Mutating a nanobody against 6-carboxytetrahydropterin synthase

The target was 6-carboxytetrahydropterin synthase from Phytoactinopolyspora mesophila: MSIHIDHDHMISRASTHHARRVHGHDWEVSWLPEQQLTRNKAITAMTLAEIVATKTADGGLHCDDPDWSLIDTLASELGLTGPAAVASLGA

The starting nanobody, numbered sequentially along its chain, was: QVQLVQSGGGLVQAGGSLRLSCAASVRISSLFSVGWYRQAPGKQRELVADIARFGIIDYADSGKGRFTISRDNAKNTVYLQMNRLKPEDTAVYYCHASVSSSSSYEAWGQGTQVTVSS

Computed backbone of the complex, before any changes:
């Protein structure tokens, strides 16, 4: 996992997505625009972005990929299905 | 119902070192995050360091380069190694755990005083 967190930002070496702290304890994540997230949800969102970016670099995320179970779980923590989250990450 | 039991702390001269320990009543690997906050008199409680799931570590700027967080999953214990301590590090240090991404279930240790004399 190559996610780095400091006071104001979360970045990933695998993904171009990022998170930014906005209102004291709230975060915004680049692939979930106009949503204020708790720190834990921002970490979840960045973890999901890194997983999908890594899969894209490794030849793509195929429908039978075993990582869909993890993707579905992390997406559900954000109120999304796995496919919806992957679509948002690619937009 | 996560219980966090702290040990370590005390009085140390500036430039010295301390290691804080925090034992959890559940597997640390099942927690979203575990780490340390501190509160100096008249100040708000602030993050010092934590380890989130997937090994993601966050250090506050005040201790970056001097403090190291680590965990021993076999002992259900998280550690904060504090080196090159300064009087400004004087505070009550609290172990903290977050159970899930909802953050509705947080646990706090009892607190331990760290006093750094000049």
């Amino acid at each position: 996992m190559s996610i780095h967190i400091d006071h104001d930002h979360m970045i990933s070496r695998a993904s171009t997505h990022h998170a930014r702290r906005v209102h004291g304890h709230d975060w915004e994540v680049s692939w979930l625009p106009e949503q204020q997230l708790t720190r834990n949800k921002a970490i979840t969102a960045m973890t999901l972005a890194e997983i999908v970016a890594t899969k894209t670099a490794d030849g793509g995320l195929h429908c039978d990929d075993p990582d869909w179970s993890l993707i579905d779980t992390l997406a559900s923590e954000l109120g999304l299905t796995g496919p919806a989250a992957v679509a948002s990450l690619g937009a | 119902q996560v219980q966090l039991v702290q040990s370590g702390g005390g009085l140390v001269q500036a430039g010295g070192s301390l290691r804080l320990s925090c034992a959890a009543s559940v597997r640390i690997s099942s927690l979203f995050s575990v780490g340390w906050y501190r509160q100096a008199p008249g100040k708000q409680r602030e993050l010092v360091a934590d380890i989130a799931r997937f090994g993601i570590i966050d250090y506050a700027d005040s201790g970056k380069g001097r403090f190291t967080i680590s965990r021993d999953n076999a002992k259900n214990t998280v550690y904060l190694q504090m080196n090159r301590l300064k009087p400004e590090d004087t505070a009550v240090y609290y172990c903290h755990a977050s159970v899930s991404s909802s953050s509705s279930y947080e646990a706090w240790g009892q607190g331990t005083q760290v006093t750094v004399s000049s």

All structures and effects on binding described here were predicted by computer, and none was measured in a laboratory.

Round 1 made D50E/A52G/S103R in the nanobody, and predicted affinity decreased sharply. In CDR2, D50 had formed a salt bridge with target R39 and A52 had grazed target I43, while S103 in CDR3 had no stable partner. The variant could not be placed reliably on the target. Glutamate keeps the charge but reaches farther, which may have spoiled the bridge, though the other mutations could also have been responsible.

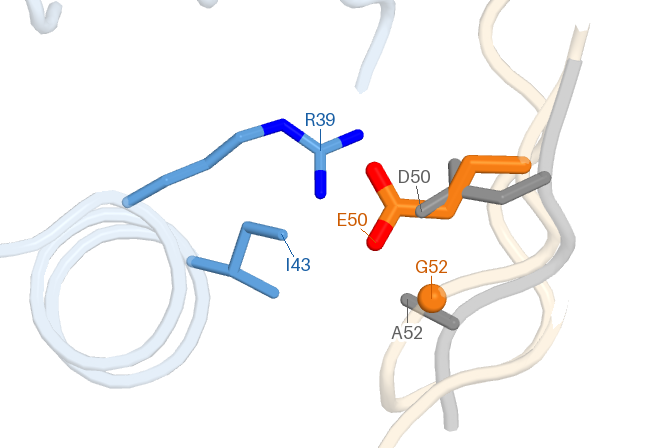
D50E and A52G laid onto the earlier design's pose near target R39 and I43, with old side chains gray, new ones orange and target residues blue. In every panel, a dashed line is a polar contact in that particular model; the text follows the consensus of the predictions, so the two can differ.

With V99I/Y105D in round 2, predicted affinity increased, and this became the working design. Neither CDR3 position touched the target consistently before or after, and nanobody S101 lost its packing against target N40. The contacts therefore did not explain the gain.

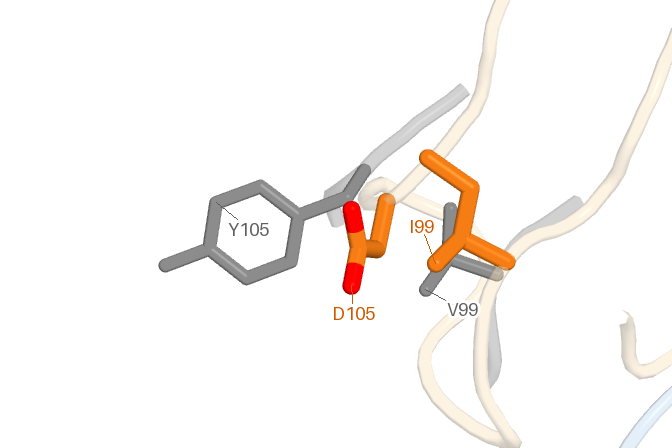
V99I and Y105D, with no target residue close enough to draw.

Round 3 tried R53N/F54V in CDR2 and brought a large decrease in predicted affinity. R53 had made a hydrogen bond to target T44 and a salt bridge to target E77, while F54 had rested against target M1 and T47. No trustworthy pose emerged for the variant. Asparagine lacks arginine's charge and reach, and valine covers less surface than phenylalanine, so either loss may have mattered.

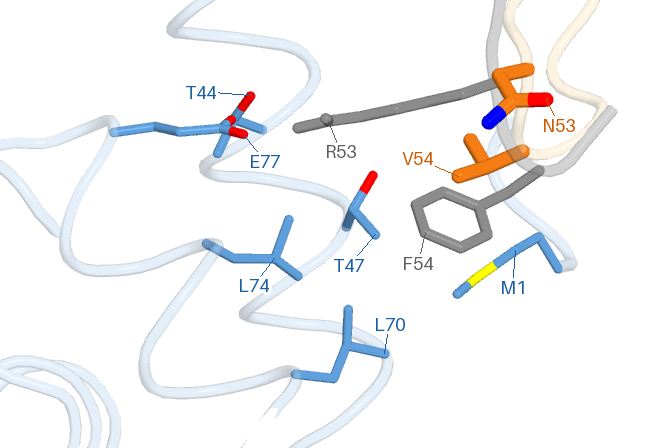
R53N and F54V laid onto the earlier design's pose, with target M1, T44, T47, L70, L74 and E77.

S100D/S103A, in round 4, left predicted affinity about the same and was not kept. CDR3 position 100 retained its hydrogen bond to target N40, plausibly because that bond used the backbone. S103 had by then been lying against target T38, and the alanine lay against N40 instead.

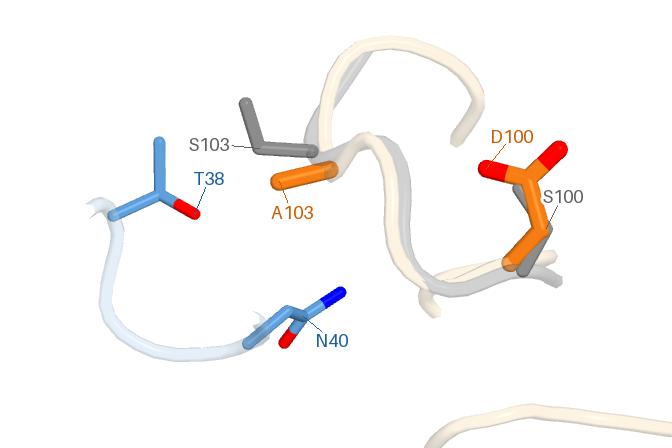
S100D and S103A with target T38 and N40.

Round 5 introduced V34I/G55D/S104D, and predicted affinity increased, making this the working design. The mutations lay in CDR1, CDR2 and CDR3 respectively, and none of these positions had a lasting target contact before or after. Nanobody A52, however, now packed against target I43. A small adjustment of the loops may have improved that nonpolar fit, but no single mutation could be credited.

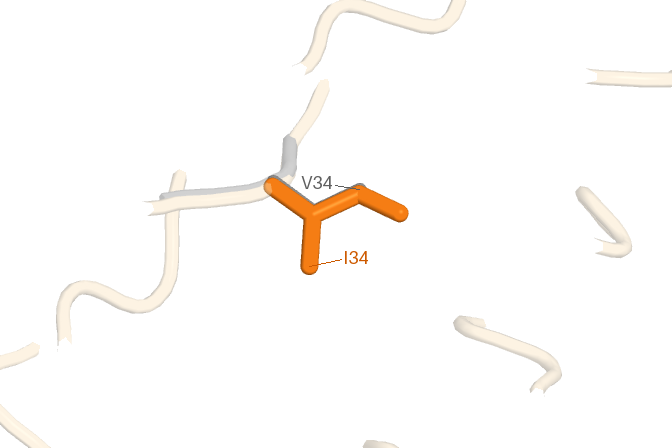
V34I, with no target residue near enough to be shown.

Round 6 tested S101P/S102D in CDR3, with essentially no change in predicted affinity. Proline preserved the contact that S101 now made with target E77 and added a backbone hydrogen bond to target N40. Position 102 only brushed N40 as either residue. The added bond brought no evident benefit, and the pair was set aside.

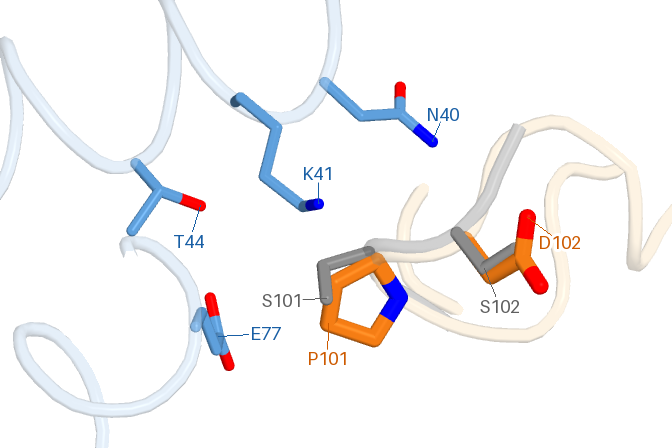
S101P and S102D with target N40, K41, T44 and E77.

In round 7, D50G/S102T decreased predicted affinity steeply. Glycine gave up the salt bridge from position 50 to target R39. In CDR3, T102 gained packing against target E77, and S101 exchanged its packing on E77 for a hydrogen bond. These new contacts did not compensate, and the missing bridge was the likelier cause, since both variants that replaced D50 had fared badly.

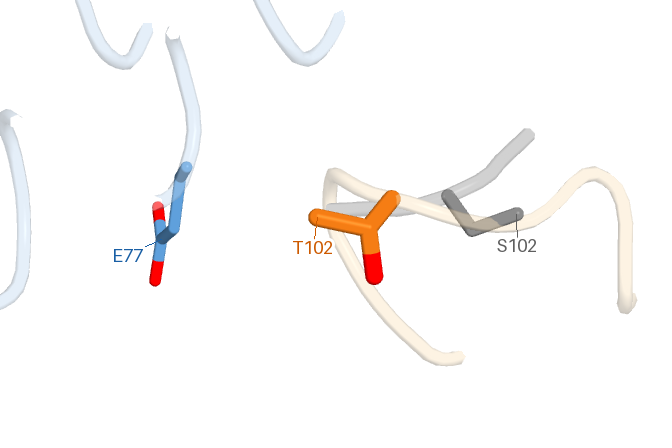
S102T with target E77.

Round 8 combined F32L/D58N/S101A, and predicted affinity decreased greatly. F32 in CDR1 had packed against target N40 and I43. D58 in CDR2 had touched target I5 and formed a salt bridge with R39, and S101 had leaned on target E77. The mutations removed an aromatic ring, a charge and a hydroxyl together, and without a dependable pose their effects could not be separated.

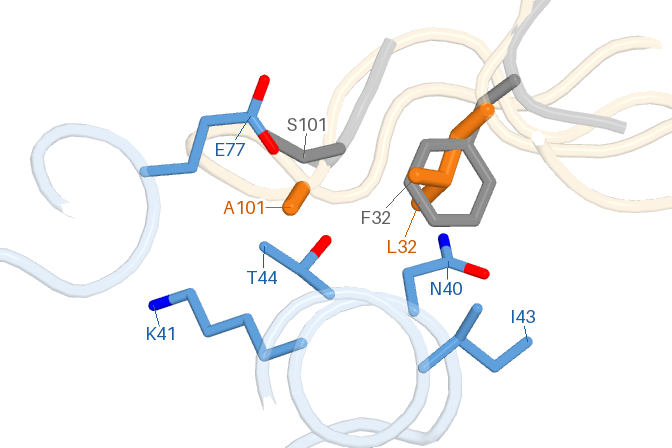
F32L and S101A with target N40, K41, I43, T44 and E77.

Round 9 made S98D/S101A, and predicted affinity held roughly steady, so the working design stayed as it was. Aspartate at CDR3 position 98 hydrogen-bonded to target N40 as serine had, and A101 still met target E77, although nanobody S100 lost its backbone bond to N40. Because S101A was tolerated here, F32L or D58N looked the more probable source of the previous round's decrease.

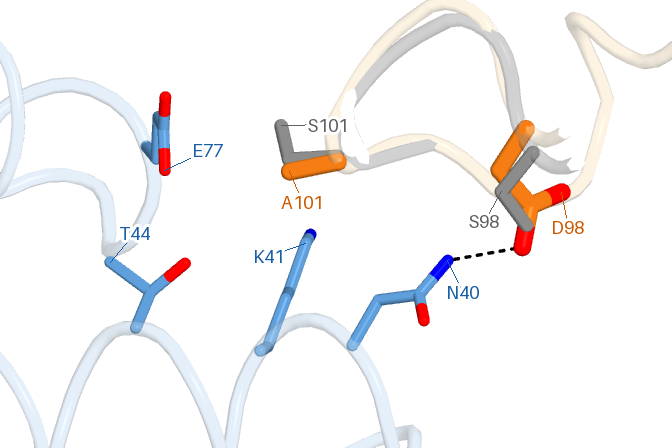
S98D and S101A with target N40, K41, T44 and E77.

D58S/S101V followed in round 10. Predicted affinity increased, and both mutations were carried into the working design. S58 stayed against target I5 and replaced the salt bridge to target R39 with a hydrogen bond, so a charge was apparently not required there. V101 extended its packing from target E77 to N40 and K41 and made a backbone hydrogen bond to N40. Its branched side chain may have fitted against the carbon portions of these polar residues, although neither mutation was tested alone.

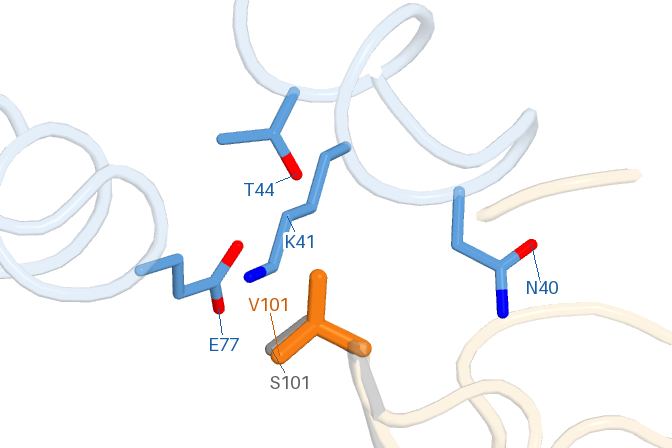
S101V with target N40, K41, T44 and E77.

Round 11 tried R53Y/S58W/V101N, which produced a large decrease in predicted affinity and left the binding pose uncertain. Tyrosine could not reproduce the salt bridge from R53 to target E77. Tryptophan put a bulky ring where a small serine had met target I5 and R39, and asparagine made polar the side chain that had packed against target N40, K41 and E77. Any of these could have contributed.

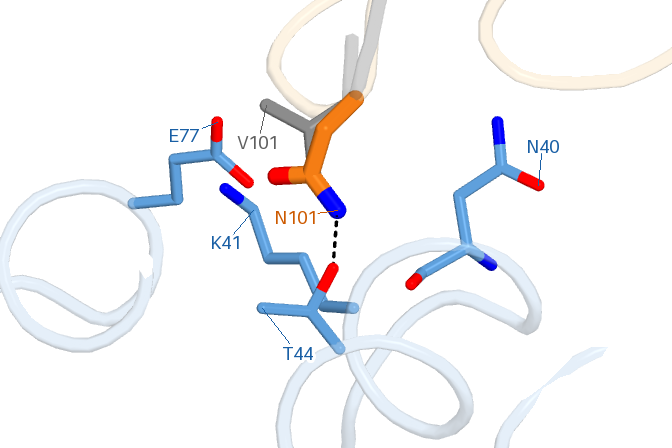
V101N with target N40, K41, T44 and E77.

After V101I/S103R in round 12, predicted affinity was about level, and neither mutation was adopted. Isoleucine kept the packing against target N40, K41 and E77 but lost the backbone hydrogen bond. S103 had only skimmed target T38 and N40, whereas arginine packed against T38 and formed a salt bridge with target D26. An exposed bridge may gain little over contact with water, or the two mutations may have offset each other. The tolerance of S103R here also pointed toward D50E or A52G as the trouble in round 1.

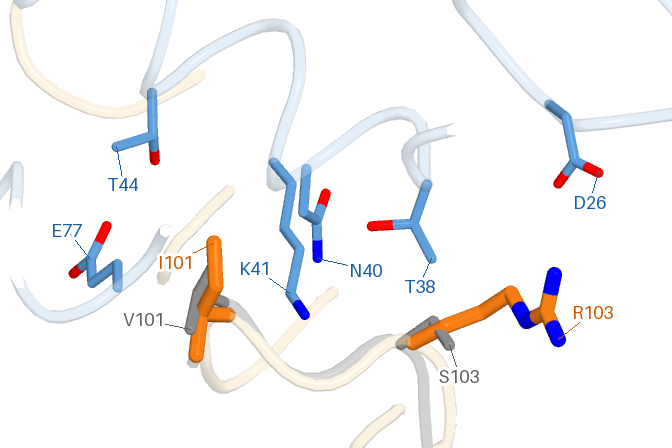
V101I and S103R with target D26, T38, N40, K41, T44 and E77.

Round 13 made S58D/V101A, and predicted affinity decreased. D58 restored the salt bridge to target R39 and still touched target I5. Alanine kept only the contact with target E77, losing the packing against N40 and K41 and the backbone bond. This largely undid round 10 and suggested again that a fuller side chain at 101 was worth more than a charge at 58, though the two had again changed together.

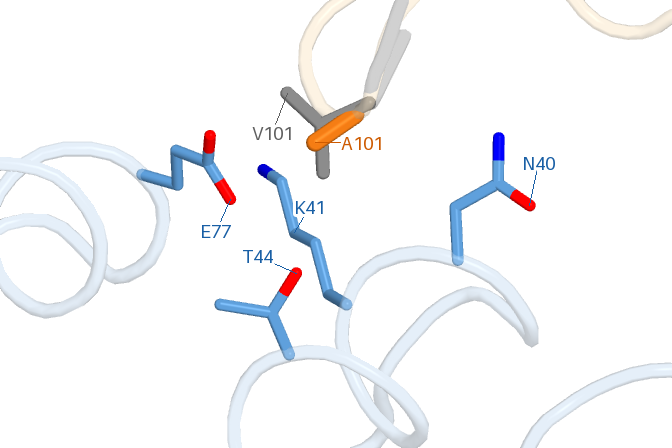
V101A with target N40, K41, T44 and E77.

Predicted affinity decreased sharply with F54V/S58K/Y59I in round 14. F54 had been covering target M1, T47 and L70, but valine made no lasting contact, and nanobody I56 also lost its hold on M1. K58 gave up serine's hydrogen bond and only grazed target I5, D6, H7 and R39. Position 59 lost its faint touch on target I5 and D6. Both the reduced nonpolar packing and a positive charge beside R39 were plausible causes.

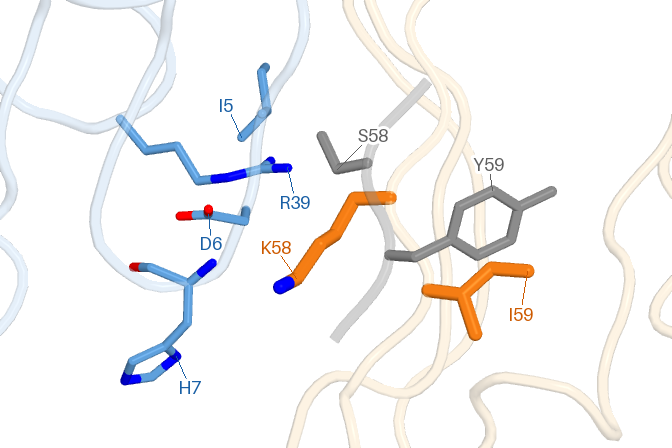
S58K and Y59I with target I5, D6, H7 and R39.

Round 15 tested I56F/I57L in CDR2, and the decrease in predicted affinity was large. I56 had packed against target M1, I3 and I5, at the start of the chain. Phenylalanine kept M1 and I3 but traded I5 for target T47, while position 57 remained marginal, with leucine brushing target I3 and I5. Since both replacements were nonpolar, shape was probably the issue, with a flat ring perhaps fitting less well than branched isoleucine.

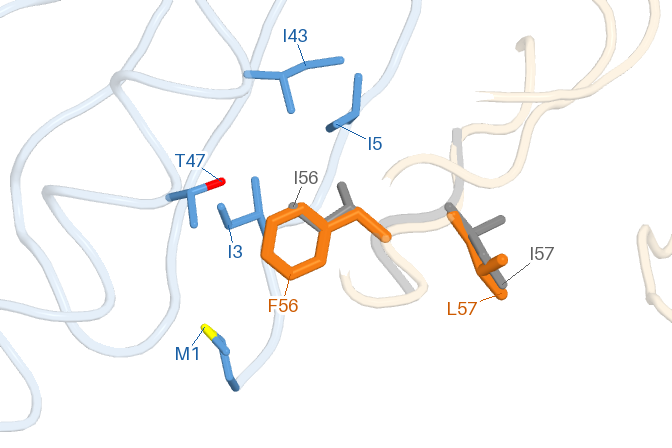
I56F and I57L with target M1, I3, I5, I43 and T47.

In round 16, F54Y/V101G decreased predicted affinity. Tyrosine kept the contact with target T47 but lost M1 and L70, possibly because its hydroxyl suited those nonpolar neighbors poorly. Glycine lost valine's packing and backbone bond, retaining only faint contact with target K41 and E77. Either mutation could have accounted for the decrease.

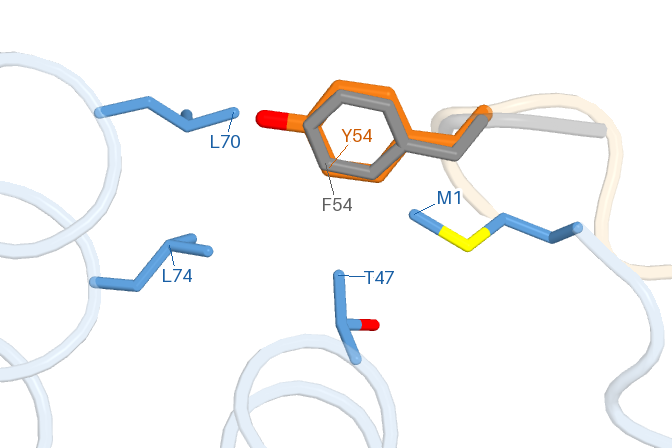
F54Y with target M1, T47, L70 and L74.

The best design overall was the working design from round 10, which carried V34I/G55D/D58S/V99I/S101V/S104D/Y105D. Its predicted affinity had increased greatly over the start, and its interface was modelled with confidence.

Its sequence was: QVQLVQSGGGLVQAGGSLRLSCAASVRISSLFSIGWYRQAPGKQRELVADIARFDIISYADSGKGRFTISRDNAKNTVYLQMNRLKPEDTAVYYCHASISVSSDDEAWGQGTQVTVSS

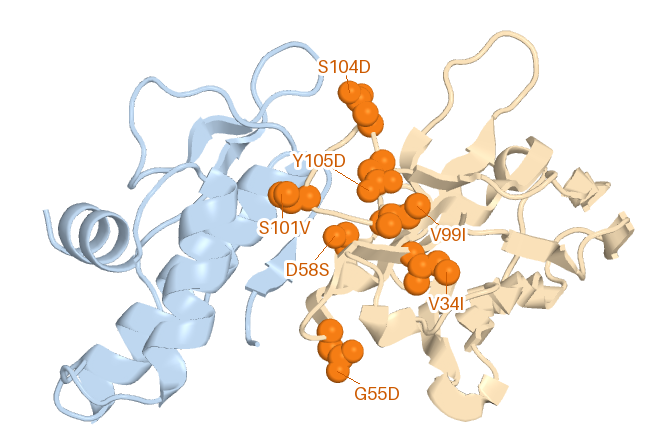
The whole final complex, with the target pale blue, the nanobody pale orange and side chains that differ from the start as orange spheres.

The predictions favored a binder anchored by CDR2, with the caution that mutations were always tested in groups. Aspartate at 50 paired with target R39, and arginine at 53 reached target T44 and E77. Phenylalanine at 54 covered target M1, T47 and L70, isoleucine at 56 fitted target M1, I3 and I5, and F32 and A52 packed against target I43. At 58, a small serine that hydrogen-bonded to target R39 was enough. In CDR3, the predictions favored valine or isoleucine at 101 against target N40, K41 and E77, while positions 98 and 100 bonded to N40 as either serine or aspartate.

They argued against replacing D50, R53, F54 or I56, even with similar residues, and less directly against replacing F32. Also disfavored were variants with tryptophan, lysine or asparagine at 58, and those that exchanged V101 for alanine, glycine or asparagine. Framework D61 remained close to the like charge of target D6, a possible repulsion that was never tested.